# Designing a minibinder for a Brevundimonas hemerythrin domain-containing protein

The target is a hemerythrin domain-containing protein from unclassified Brevundimonas.

Target sequence: MLDIHELRRQHRLIMIHATGLRGLGDMIKTRHDAEEARAAIKGIHRMLIEHLTLEDDHLYPALLAGPDSEVAAMAADCSEEMGGIRGAWVAYHDQWTAAAIAADPTRFSAATAGVIGALALRVERENTELYPAFEALARAPITARRAVG

Starting binder: QKLTRYQEFLIKALEELIEAHSSRFSPEEEEELEEILEEMKENPGEFEAAFENLFERATERARR

All structures here, and all verdicts on whether binding rises, falls or holds, are computed rather than measured.

## Along the target's R12 to M27 stretch

Problem: Relative to the starting binder, would F9->Q, L17->M and T59->S be expected to raise or lower binding?

Solution: Raise it greatly, most likely, and this becomes the best design so far. Binder Q9 covers target G20, G23, L24 and M27, as phenylalanine did. The longer M17 reaches beyond target I16 to R12 and M15, while S59 adds a hydrogen bond to target E50. Any of these could contribute.

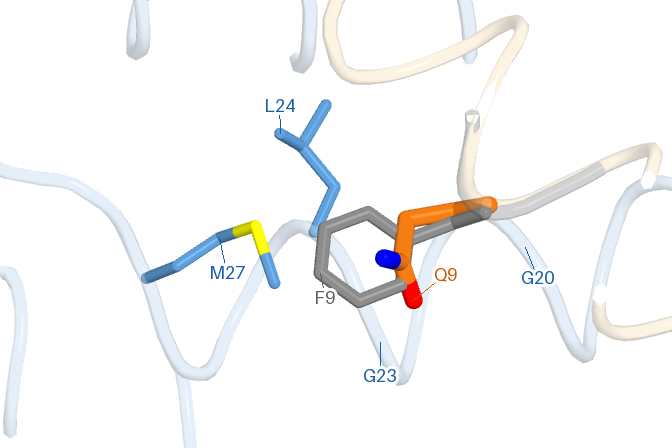
F9->Q beside target G20, G23, L24 and M27, with the old side chain gray, the new one orange and target residues blue. Each close-up shows one of several predicted models, with close polar atoms joined by dashes; a bond that most other predictions lack is treated as absent in the text.

Problem: Could A13->L and E29->Q weaken the interaction?

Solution: Yes, they likely weaken it severely, and both are dropped. No reliable complex emerges. Binder A13 lay against target I16 and T19, where leucine may be too bulky, and neutral glutamine cannot keep E29's salt bridge to target R12.

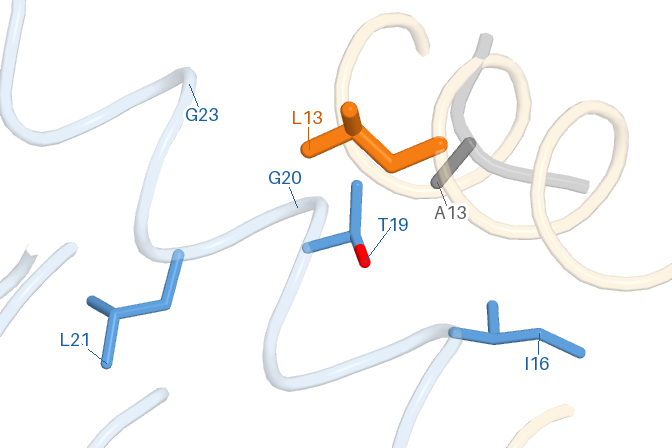
A13->L, overlaid on the earlier complex, near target I16, T19, G20, L21 and G23.

Problem: Do E29->A, L33->E and L54->A improve predicted binding?

Solution: No, they make it much worse and are discarded. Binder A29 loses the salt bridge to target R12, and E33 only grazes that arginine, which leucine leaned on. L54 had little target contact, so shrinking it may disturb the binder's own core.

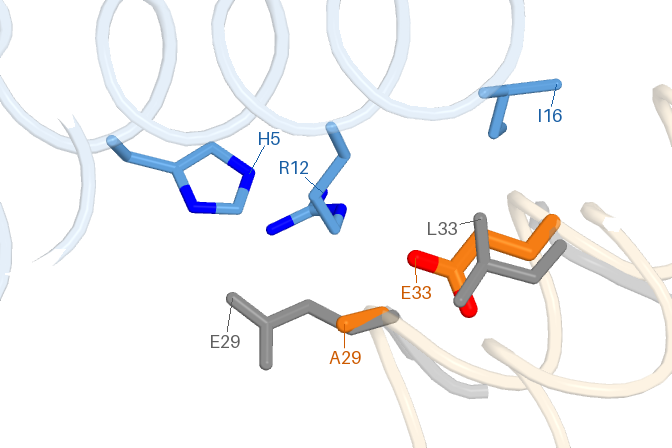
E29->A and L33->E with target H5, R12 and I16.

Problem: After L14->M and E34->F, how well does the binder bind?

Solution: Probably better than before, so both carry forward. Binder M14 meets target I16 as leucine did, and position 34 makes no lasting contact either way. The binder shifts, bringing its F55 against target R9, R12 and I16, while M17 and F25 leave target R12. The new seating may explain the gain, but the local contacts do not.

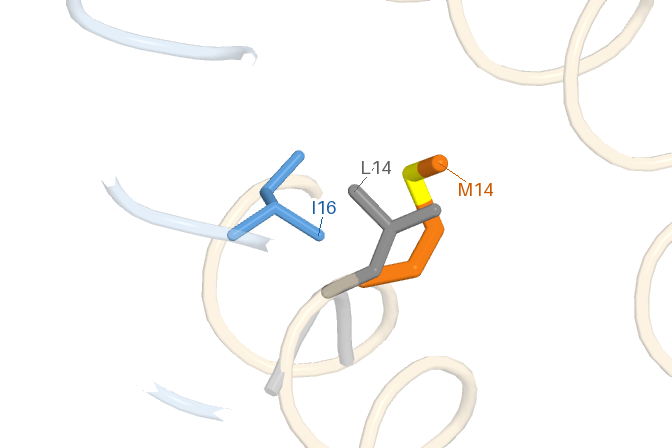
L14->M next to target I16.

## The D33 and L13 patches of the target

Problem: Relative to the best design so far, would R5->K, F51->W and F55->W be expected to raise or lower binding?

Solution: Lower it sharply, most likely, so none is kept. Binder K5 retains the salt bridge to target D33 but loses arginine's contacts with L24, M27 and E36. On the binder's third helix, W51 touches only target I16 and W55 only R12. Both leave target L13 as the binder moves, suggesting that the larger rings fit poorly.

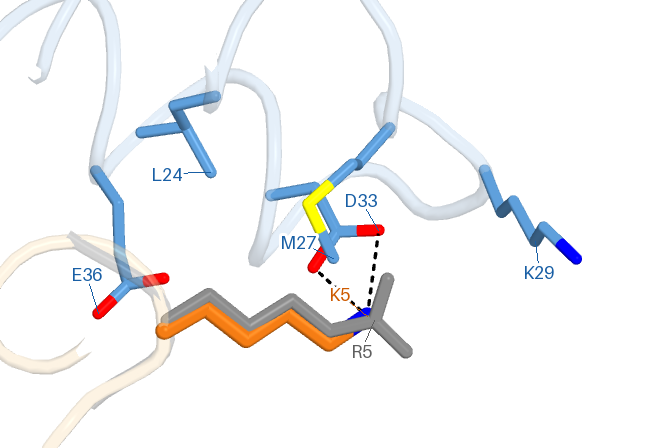
R5->K among target L24, M27, K29, D33 and E36.

Problem: Could L10->M and E16->L weaken the interaction?

Solution: Yes, a large loss is predicted, and the pair is set aside. The binder finds no dependable placement. Its L10 rested on target I16 and H17, which may prefer a branched side chain to flexible methionine. Binder E16 only brushed target T19, though removing its charge could also matter.

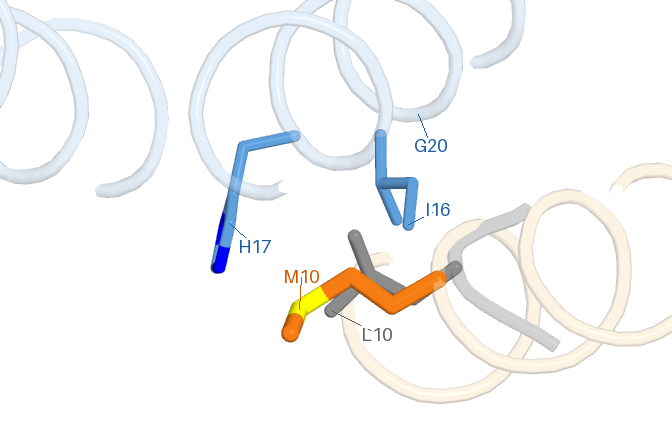
L10->M near target I16, H17 and G20.

Problem: Do M14->I, H21->L and F55->Q improve modelled binding?

Solution: No, it becomes far worse, and the best design so far stands. Binder I14 still meets target I16, and L21 gives up histidine's faint contact with R12. Binder Q55 holds only target L13, losing R9, R12 and I16. A polar amide is plausibly a poor substitute for a ring spanning these side chains.

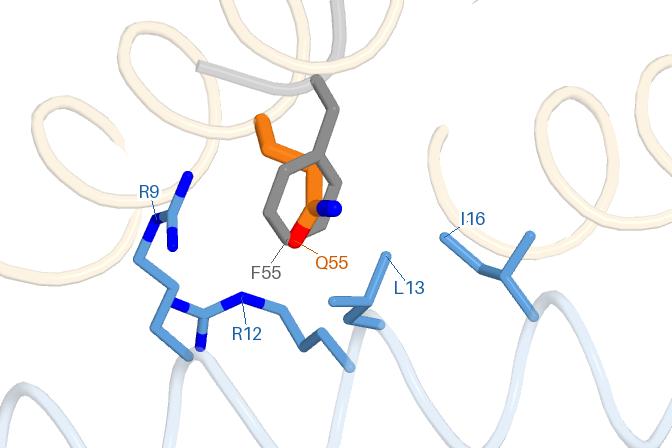
F55->Q with target R9, R12, L13 and I16.

Problem: After R5->I and F55->Y, how well does the binder bind?

Solution: Probably much less well, so neither stays. Binder I5 still touches target L24 and M27, but cannot form the salt bridge to D33 or the hydrogen bond to M27's backbone. Binder Y55 keeps only target R12, perhaps because its hydroxyl suits the hydrophobic patch poorly. A new salt bridge from binder E56 to target R12 does not offset the losses.

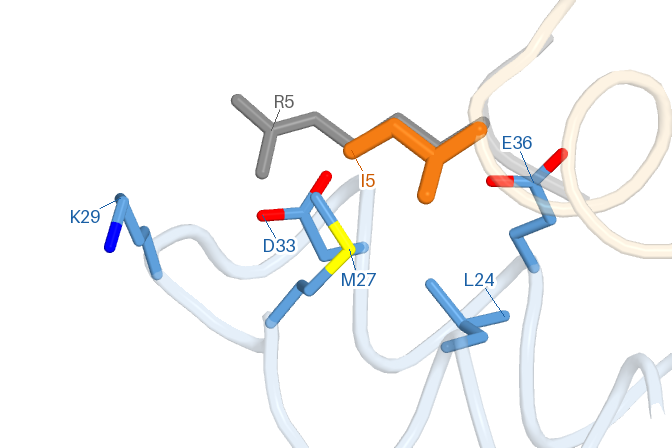
R5->I among target L24, M27, K29, D33 and E36.

Problem: Would R5->K and A58->M be expected to raise or lower binding?

Solution: Raise it, most likely, giving a new best design so far. Binder K5 now preserves arginine's bonds to target D33 and M27, without the nearby like charge of target K29. Binder M58 reaches target R12, which alanine did not, and M17 and H21 settle there too. Credit cannot be divided, but lysine's earlier poor showing probably reflects the accompanying tryptophans.

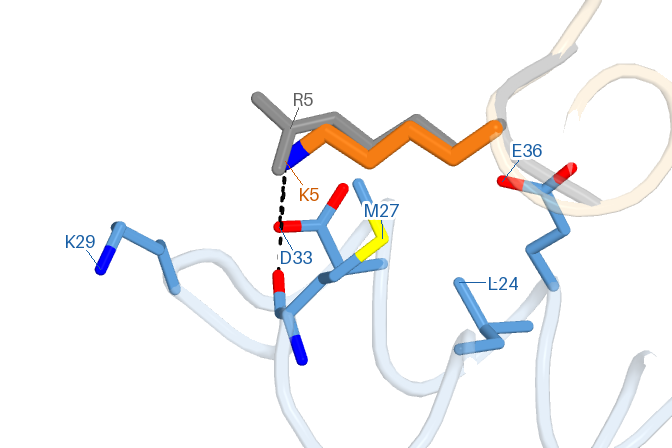
R5->K beside target L24, M27, K29, D33 and E36.

Problem: Could E16->R, F55->M and R63->S weaken the interaction?

Solution: Yes, they likely weaken it and are not retained. Binder R16, like glutamate, hardly meets target T19. M55 keeps target R12, L13 and I16 but loses R9, and the short S63 largely withdraws from target H5. Binder K5 also loses its hydrogen bond to target M27, so several small losses may add up.

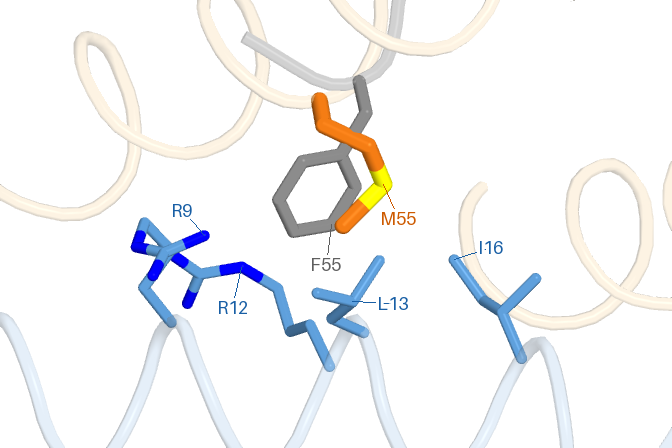
F55->M with target R9, R12, L13 and I16.

Problem: Do K5->L, Q9->T and A13->Y improve predicted binding?

Solution: No, they make it far worse, and all are dropped. No credible bound arrangement is found. Leucine cannot pair with target D33, threonine has less reach than glutamine toward target G20, G23 and M27, and tyrosine may crowd target I16 and T19. Which matters most is unresolved.

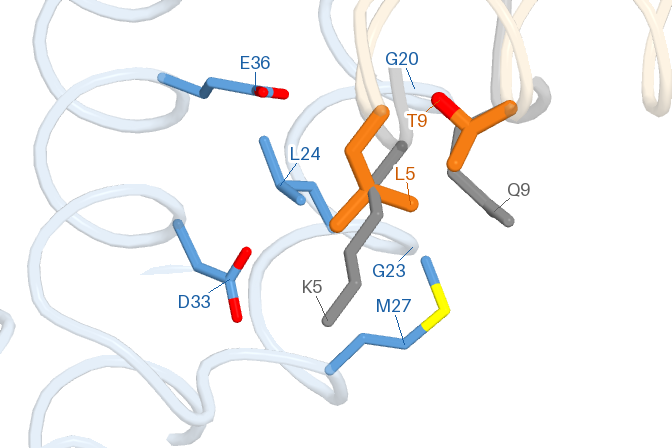
K5->L and Q9->T near target G20, G23, L24, M27, D33 and E36.

Problem: After K5->N and F55->Q, how well does the binder bind?

Solution: Probably far less well, leaving the best design so far unchanged. The short, neutral N5 keeps target M27 and a backbone hydrogen bond to E36, but loses L24 and the D33 salt bridge. Binder Q55 again touches only target L13, so both patches appear to suffer.

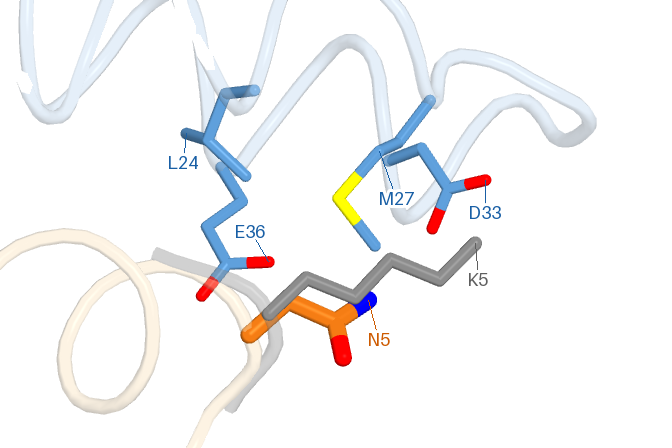
K5->N with target L24, M27, D33 and E36.

## Around target R12, I16 and H17

Problem: Would P27->D, R61->L and A62->L be expected to raise or lower binding?

Solution: Raise it, most likely, and all are adopted. Binder L62 reaches target R12, which alanine did not, although M58 and S59 lose their hold on it. Leucine may pack well along the arginine's hydrocarbon stem. Positions 27 and 61 have no persistent target contact before or after, so any contribution from them is presumably indirect.

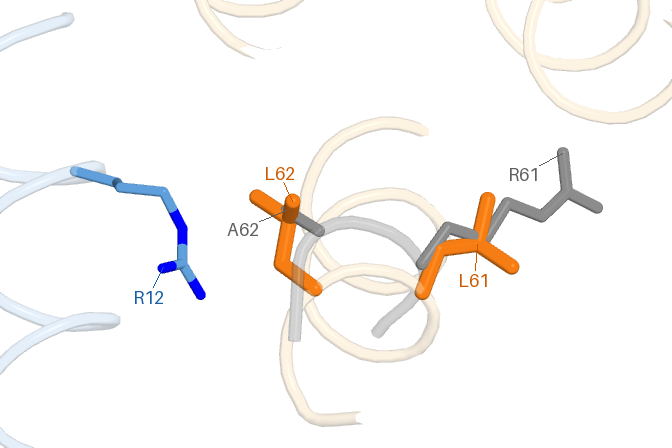
A62->L and R61->L with target R12.

Problem: Could E16->K and L62->K weaken the interaction?

Solution: Yes, they likely weaken it, so neither carries forward. Binder K62 still lies against target R12 but brings positive charge beside it, a plausible source of repulsion. Binder K16 loses glutamate's marginal contact with target T19.

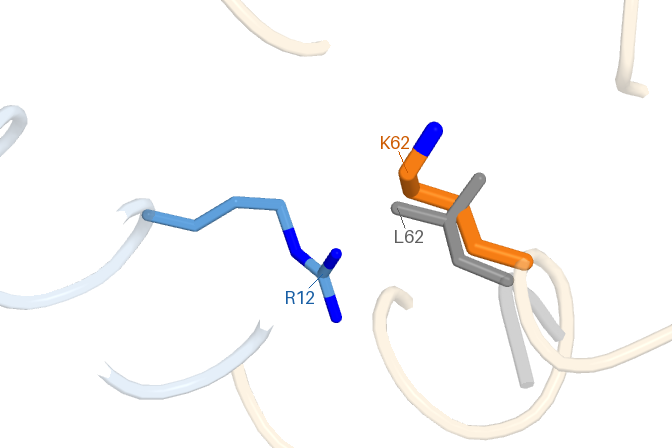
L62->K beside target R12.

Problem: Do L10->A and F55->Y improve computed binding?

Solution: No, they make it much worse and are discarded. The complex cannot be modelled with confidence. Alanine is probably too small to replace binder L10 against target I16 and H17, and tyrosine again adds a hydroxyl where F55 covered target R9, R12, L13 and I16.

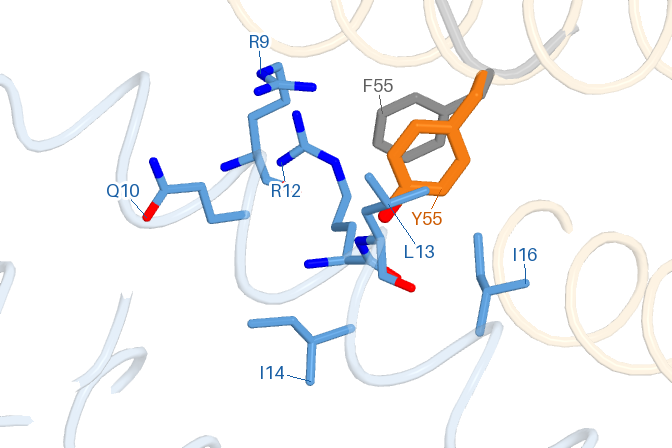
F55->Y, overlaid on the earlier complex, near target R9, Q10, R12, L13, I14 and I16.

Problem: After K2->T and Y6->F, how well does the binder bind?

Solution: Probably about as well as before, so the best design so far is retained. Binder position 2 stays off the interface. F6 loses tyrosine's hydrogen bonds to target H17 and its contact with L21, yet packs against H17, G20, L24, E36 and A40. The ring seems to matter more than the hydroxyl.

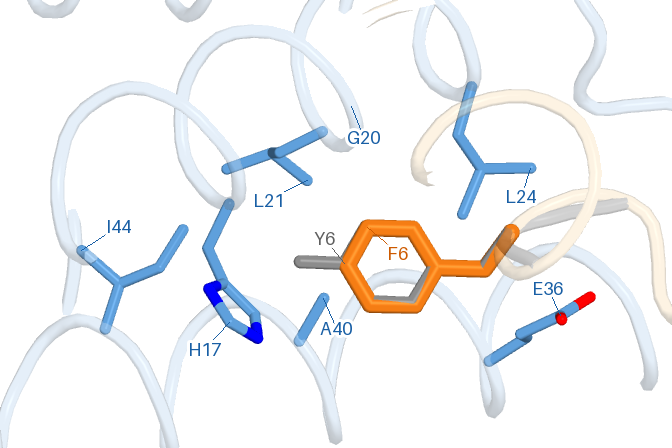
Y6->F among target H17, G20, L21, L24, E36, A40 and I44.

## The whole interface

The best design overall is predicted to bind far better than the starting binder. It carries R5->K, F9->Q, L14->M, L17->M, P27->D, E34->F, T59->S, A58->M, R61->L and A62->L.

Final binder: QKLTKYQEQLIKAMEEMIEAHSSRFSDEEEEELFEILEEMKENPGEFEAAFENLFERMSELLRR

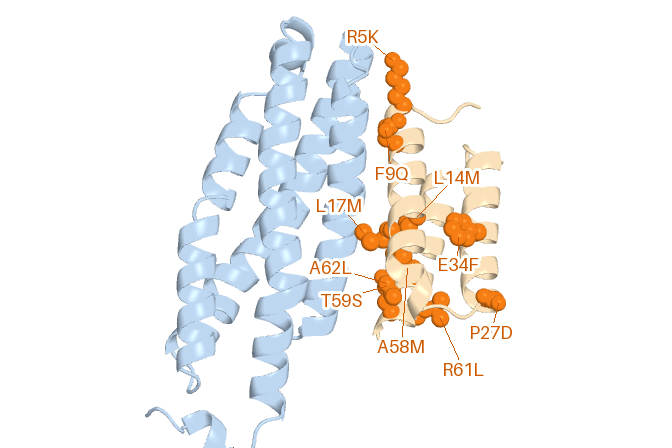
The final complex, with the target pale blue, the binder pale orange and side chains that differ from the start as orange spheres.

Because the mutations come in groups, the preferences at single positions are inferences. On the binder's first helix, the predictions favor a long, positive side chain at 5 to pair with target D33, and an aromatic ring at 6 against target G20, L24 and A40. Glutamine suits position 9. Around target I16, they favor leucine at 10, a small alanine at 13, and methionines at 14 and 17.

On the third helix, they favor phenylalanine at 51 and 55 over target L13 and I16, with every design that replaces F55 faring worse. Leucine suits position 62 beside target R12, and arginine at 63 meets target D3 and H5.

The predictions argue against an uncharged residue at 5, bulk at 13, replacing L10, tryptophans or polar groups over target L13, and a positive charge at 62 next to target R12.